The target is a PepSY-like domain-containing protein from Corallibacter sp.

Target sequence: MKKQVLIFAATICIAISGQSQDLAQNQVPSVILNTFNNSFPKASDIEWEMDGVLYNVDFEIGWNTDHEIWYNSQGVLVRHKEDITKDELPKVVMNRLKANFKGYAIDDIERMTDEDKISYKIELNTFTRQDLDVIIDQQGNLISKMLD

Starting minibinder sequence: SREEAKREIERLAPQLTRAQRREVRKVVKQADGNDLISPEERLRYIEMHLERLKAMGVSQEMVDRLAELAERIFGQ

This is the structural model for those sequences.
């Protein structure tokens, strides 16, 4: 009696843990490191990591302006997140906040540049309801609303 | 003045960790203004952020100094 080999094609659910991976500065390609140092000579508290195939750098400018940049392997900036003040928001974005989110305190504001597209992530706090993170584009459209 | 108080906070910032500096920025933001809430609510947030700074290990002396500076900003 021949053995029946039942090969289950295990559905490999590759749970790709999208874990970022910390890098020492000497693990960063020199094209990226040179581009970064030329662009941000006053950066402090610099932390590098891999984020998928991109090189992510987290740093501070001045006493309290936080930045994150993603470079591809060729040193091209593909994403930039930076802290901004409420006065740096486009009027249409502030108008959206006034229209939909009265009663929430504006907290951290982050300008996100993804290649040529700009959006704003705004943390909205309250004492009485759950805090929110909202994303609003340059035209004032509400893109995302998430419980924080 | 408001601008003098902000410059003094900036001078104090090197004594703080990066996380503590981010919390101080929240104090300054509320002291400067907030378009979506009342002045009374802004004061409640300032107090909350100062308490968080104390919980984060900032000395009571420094918290009191930051509160004084925030009051100068708020009162303008």
């Amino acid at each position: 009696m021949k053995k029946q080999v039942l090969i289950f094609a295990a559905t490999i659910c590759i749970a790709i843990s999208g874990q970022s991976q910390d890098l020492a500065q000497n693990q960063v390609p020199s094209v990226i490191l040179n581009t970064f140092n030329n662009s941000f000579p006053k950066a402090s508290d610099i932390e590098w990591e891999m984020d998928g195939v991109l090189y992510n750098v987290d740093f501070e400018i001045g006493w309290n302006t936080d930045h994150e940049i993603w470079y591809n392997s060729q040193g091209v900036l593909v994403r930039h997140k930076e802290d901004i003040t409420k006065d740096e928001l486009p009027k249409v974005v502030m108008n959206r906040l006034k229209a939909n989110f009265k009663g929430y305190a504006i907290d951290d504001i982050e300008r996100m540049t993804d290649e040529d597209k700009i959006s704003y992530k705004i943390e909205l706090n309250t004492f009485t309801r759950q805090d929110l993170d909202v994303i609003i584009d340059q035209q004032g459209n509400l893109i995302s609303k998430m419980l924080d | 003045s408001r601008e003098e108080a902000k410059r003094e906070i900036e001078r104090l910032a090197p004594q703080l960790t990066r996380a503590q500096r981010r919390e101080v920025r929240k104090v300054v933001k509320q002291a400067d203004g907030n378009d979506l809430i009342s002045p009374e609510e802004r004061l409640r947030y300032i107090e909350m952020h100062l308490e968080r700074l104390k919980a984060m290990g900032v000395s009571q002396e420094m918290v009191d100094r930051l509160a004084e500076l925030a009051e100068r900003i708020f009162g303008q």

All structures here are computed, and every binding outcome is a prediction drawn from those models rather than a measurement.

Introduced into the starting binder, L36->V + R44->F is a large setback for predicted binding. Beforehand, the binder's loop residue L36 rests against target L97, K98, F101, Y104 and I106, and R44 in helix 3 lies on target F127. The mutant cannot be placed reliably on the target. Valine may be too short for the hydrophobic patch, but this round cannot separate the two mutations.

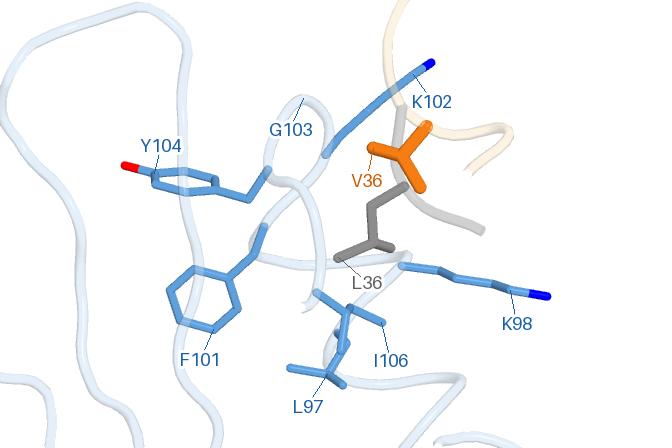
L36->V beside target L97, K98, F101, Y104 and I106, with the old side chain gray, the new one orange and target residues blue. In every panel, a dashed line is a polar contact in that particular model; the text follows the consensus of the predictions, so the two can differ.

If N34->D + I37->V is made, binding is likely to be comparable. Both loop positions keep their contacts, 34 with target A105 and I106, and 37 with target G103, Y104 and A105. Binder D35 loses its salt bridges to target K86 and K98, while binder K29 gains a hydrogen bond to the target backbone. The starting design is retained.

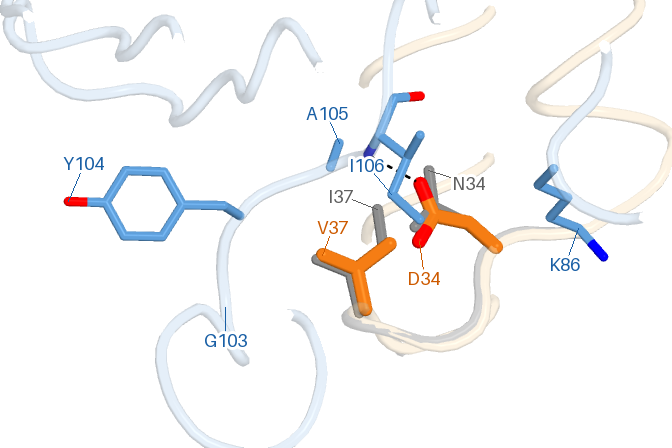
N34->D + I37->V with target G103, Y104, A105 and I106.

Modeling suggests that, upon R18->Q + K26->V, the binder loses much of its affinity. Both positions lie in helix 2. R18 forms salt bridges with target D58 and D66, whereas glutamine offers only a hydrogen bond to target E60. Valine at 26 still touches target D107 but gives up lysine's salt bridges to D107 and D108. Removing positive charge opposite this acidic surface is the likely cause.

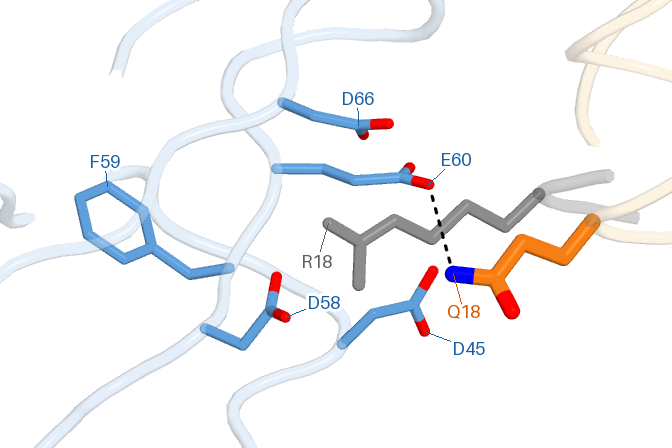
R18->Q with target D45, D58, F59, E60 and D66.

At first look, I9->Y + E41->A seems to hurt predicted binding. In helix 1, tyrosine keeps isoleucine's contact with target W63, hydrogen-bonds to its backbone and reaches N64. Position 41 only grazes target F127 in either form. Elsewhere, binder V24 leaves W63 and binder D35 loses its salt bridges, so the local gains may come at the expense of the wider fit.

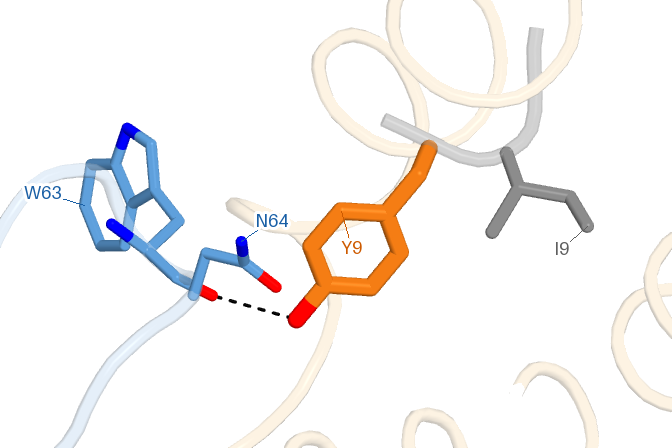
I9->Y with target W63 and N64.

Carrying Q30->Y + N34->E, the design is probably a weaker binder than the best design so far. Binder Q30 and N34 each hydrogen-bond to the backbone of target I106. Tyrosine instead leans on target A105, and the longer glutamate merely brushes target K86. Binder K29 picks up a bond to I106 but drops its salt bridge to target D108, apparently a poor exchange.

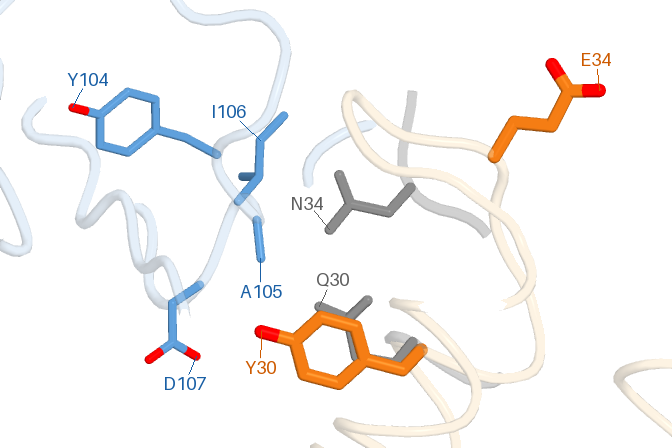
Q30->Y + N34->E with target Y104, A105, I106 and D107.

Introduced into this binder, E10->A + Y45->F is a predicted improvement. Alanine still touches target W63. In helix 3, phenylalanine keeps the ring's contacts with target A105, N125, T126 and F127 while losing tyrosine's backbone hydrogen bonds, which suggests that the hydroxyl is dispensable. Binder K26 adds a salt bridge to target E123. Shedding a negative charge near an acidic surface may help, though neither mutation is tested alone. Both are carried forward.

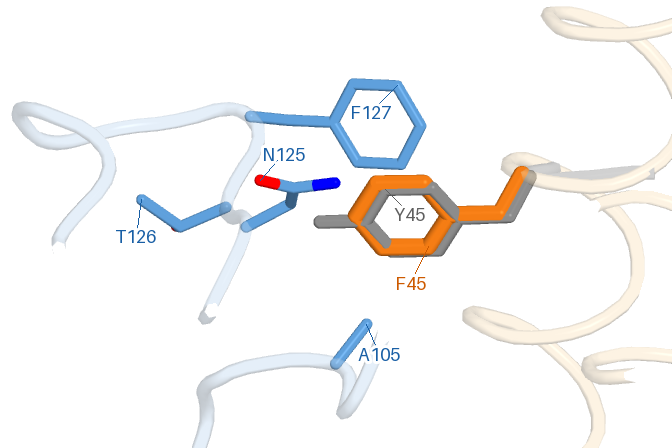
Y45->F with target A105, N125, T126 and F127.

If I9->E + K29->M is made, binding is likely to stay about the same. Glutamate remains against target W63 and adds a hydrogen bond to it. Methionine, in helix 2, exchanges a salt bridge with target D108 for packing against K86, D107, D108 and I109. Binder K26 also loses its salt bridge to D107. Gains and losses appear to balance, and the pair is not kept.

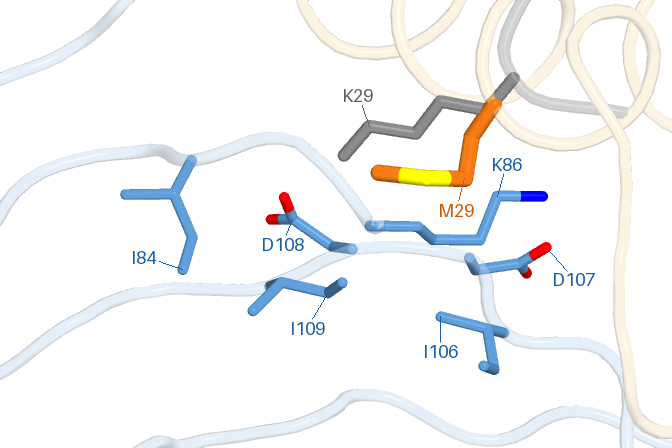
K29->M with target K86, D107, D108 and I109.

The predicted effect of D35->N + F45->L on binding is strongly detrimental. The binder's loop residue D35 pairs with target K86 and touches M94 and K98, while neutral asparagine holds no lasting contact. Leucine at 45 keeps only target F127, perhaps because it lacks the ring's breadth. Binder L36 also loses target F101 and its backbone bond to G103, so the loop as a whole appears loosened.

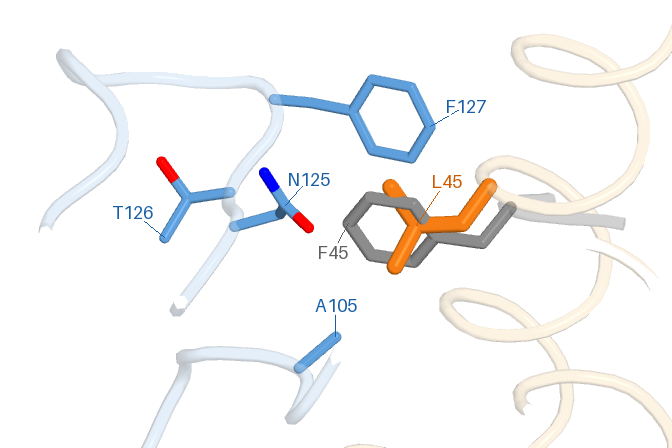
F45->L with target A105, N125, T126 and F127.

Modeling suggests that, upon N34->D + G75->N, the binder gains affinity. Aspartate preserves asparagine's contacts with target A105 and I106, and position 75 in helix 4 has no persistent contact before or after. The binder even loses the K26 salt bridge to target E123, so the contacts do not explain the gain. N34->D was neutral alongside I37->V, and the credit remains unassigned. Both mutations join the best design so far.

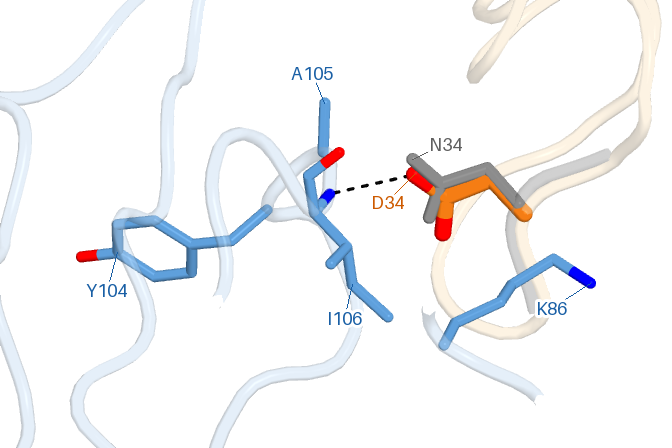
N34->D with target K86, Y104, A105 and I106.

At first look, E4->A + A67->G seems neutral for predicted binding. These positions, in helices 1 and 4, make no sustained contact with the target in either form. Binder R22 gains contacts with target N64 and D66 without evident benefit, and the pair is dropped.

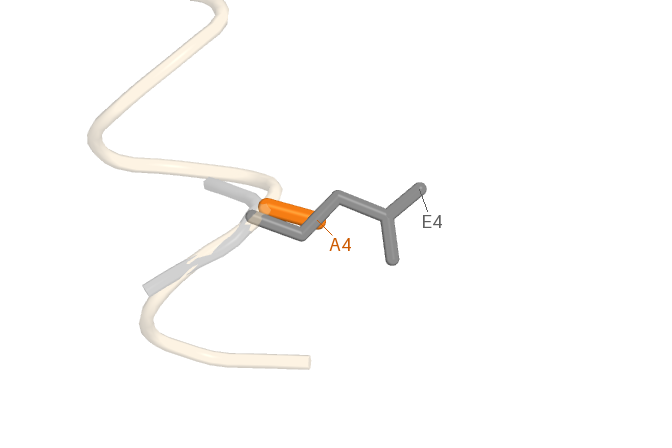
E4->A, with no target residue near enough to be drawn.

Carrying R18->K + R25->N, the design is probably a weaker binder than the best design so far. Lysine keeps the salt bridge to target D66 but not the one to D58. In helix 2, R25 lies along target W63 and N64 and pairs with D83 and D108, whereas asparagine touches only N64. Arginine's length and broad charged group seem suited to spanning neighboring carboxylates.

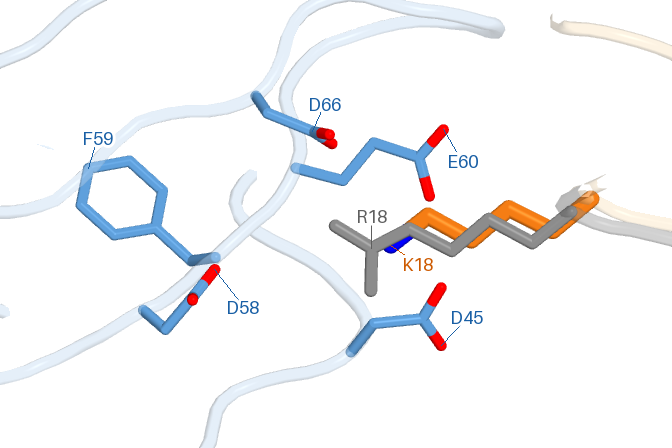
R18->K with target D58, E60 and D66.

Introduced into this binder, K6->L + R44->M is a neutral change for predicted binding. Position 6 in helix 1 does not engage the target, and methionine lies on target F127 as arginine does. That contact apparently needs no positive charge. Neither mutation is kept.

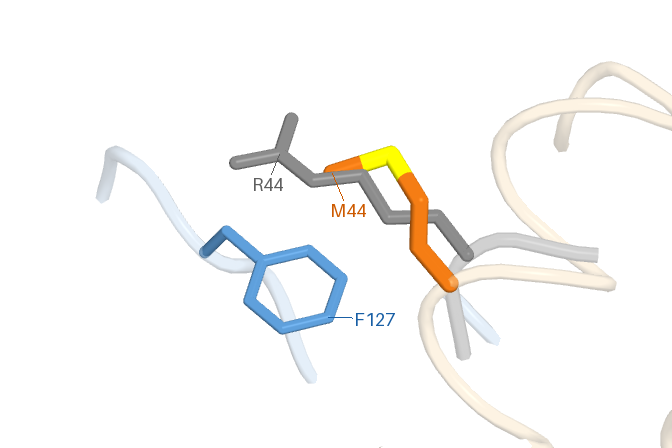
R44->M with target F127.

If E4->A + L43->K is made, binding is likely to be comparable. Neither position 4 nor position 43 in helix 3 holds a contact with the target, and the interface is unchanged. The best design so far stands.

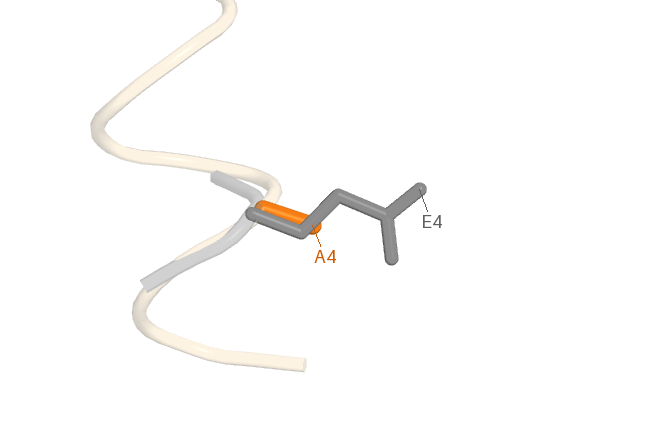
E4->A, shown without target residues because none is close.

The predicted effect of R25->Q + L36->V on binding is severely detrimental. Glutamine stays against target W63 and N64 but cannot form arginine's salt bridges to D83 and D108. Valine keeps only target I106 from leucine's hydrophobic patch and loses the backbone bond to G103. This agrees with the first round in suggesting that valine is too short, although the lost charge may also contribute.

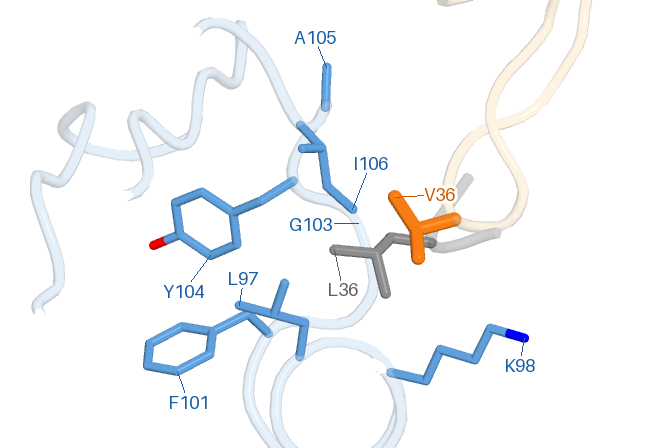
L36->V with target L97, F101, G103, Y104 and I106.

Modeling suggests that, upon L36->P + R44->L, the binder loses a great deal of affinity. Proline retains the backbone bond to target G103 but none of leucine's packing, and nearby binder D34 lets go of target A105 and I106. Leucine at 44 still meets target F127, so the disrupted loop is the likelier cause. New salt bridges from binder R22 to target D83 and D108 do not appear to compensate.

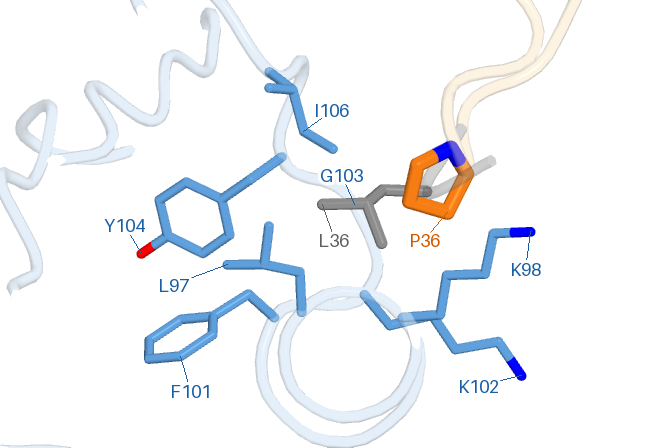
L36->P with target L97, K98, F101, G103, Y104 and I106.

At first look, R22->E + R44->A seems to hurt predicted binding. R22 in helix 2 forms a salt bridge with target D66, and glutamate puts a like charge beside it, presumably turning attraction into repulsion. Alanine at 44 still touches target F127, though its smaller surface may add to the cost.

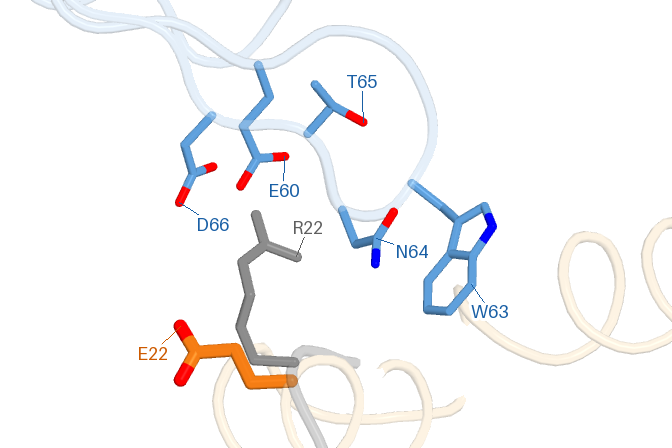
R22->E with target E60, W63, N64 and D66.

Carrying R22->L + F45->G, the design is probably a far weaker binder than the best design so far. No dependable bound arrangement emerges. Leucine cannot pair with target D66, and glycine removes the ring that lies against target A105, N125, T126 and F127. Glycine may also destabilize helix 3.

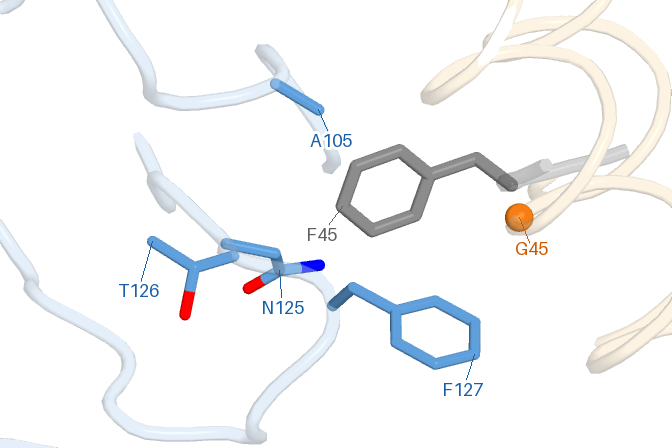
F45->G with target A105, N125, T126 and F127.

Introduced into this binder, D34->N + L36->M is a setback for predicted binding. Asparagine keeps the hydrogen bond to the backbone of target I106 but no longer packs against that residue. Methionine covers most of leucine's patch, trading target K98 for M94. Its flexible chain may fit less snugly, but the reversion at 34 could also be responsible.

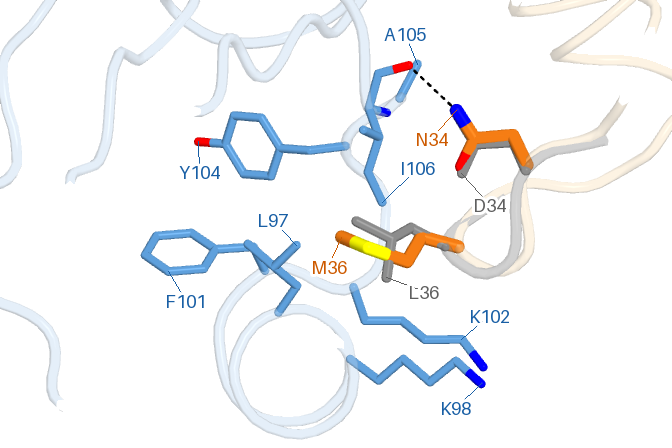
D34->N + L36->M with target L97, K98, F101, Y104, A105 and I106.

If R22->Y + D34->E is made, binding is likely to be poorer. Tyrosine exchanges the salt bridge with target D66 for packing and a hydrogen bond at D108. Glutamate leaves target A105 and I106 for K86 and K98. As in the earlier round with glutamate at 34, the extra length seems to draw this residue off the target strand, and the new polar contacts do not make up for the pair's losses.

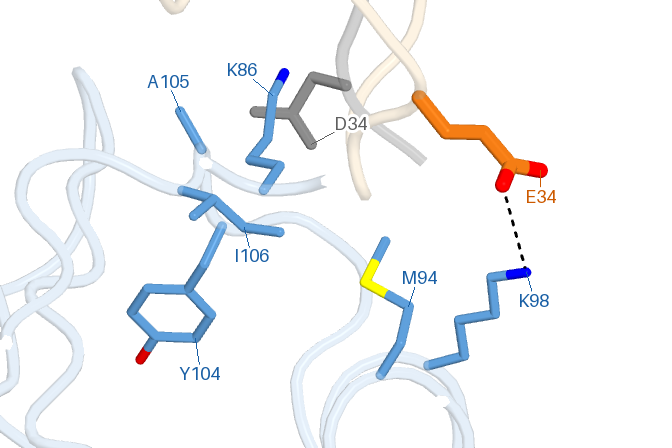
D34->E with target K86, K98, A105 and I106.

The best design overall carries E10->A + N34->D + Y45->F + G75->N. It is predicted to bind better than the start, with a confidently modeled interface.

Final sequence: SREEAKREIARLAPQLTRAQRREVRKVVKQADGDDLISPEERLRFIEMHLERLKAMGVSQEMVDRLAELAERIFNQ

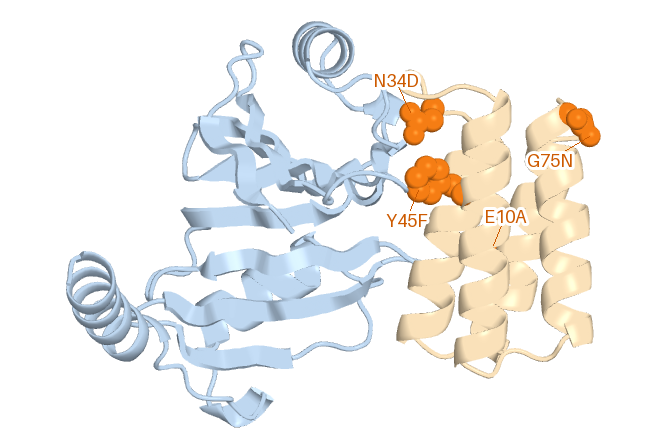
The final complex, with the target pale blue, the binder pale orange and side chains that differ from the start as orange spheres.

Although every round changes two positions at once, the predictions consistently favor a binder with two hydrophobic anchors and a positively charged helix. Leucine at binder position 36 suits the patch formed by target L97, F101, Y104 and I106, while designs with valine, proline or methionine there fare worse. Position 45 favors an aromatic ring against target A105 and N125 to F127, rather than leucine or glycine. Arginines at binder 18, 22 and 25, with lysine at 26, complement target D58, D66, D83, D107 and D108, and are best not shortened, neutralized or reversed in charge.

Around these, the models favor a short aspartate or asparagine at binder 34, rather than glutamate, to bond with the backbone of target I106, and they support keeping binder Q30 and D35. Target W63 is cradled by binder I9, A10, A13 and V24, together with R21 and R25. Binder position 44 appears to accept methionine against target F127, and the changes tried at binder 4, 6, 43 and 67, outside the interface, make little predicted difference.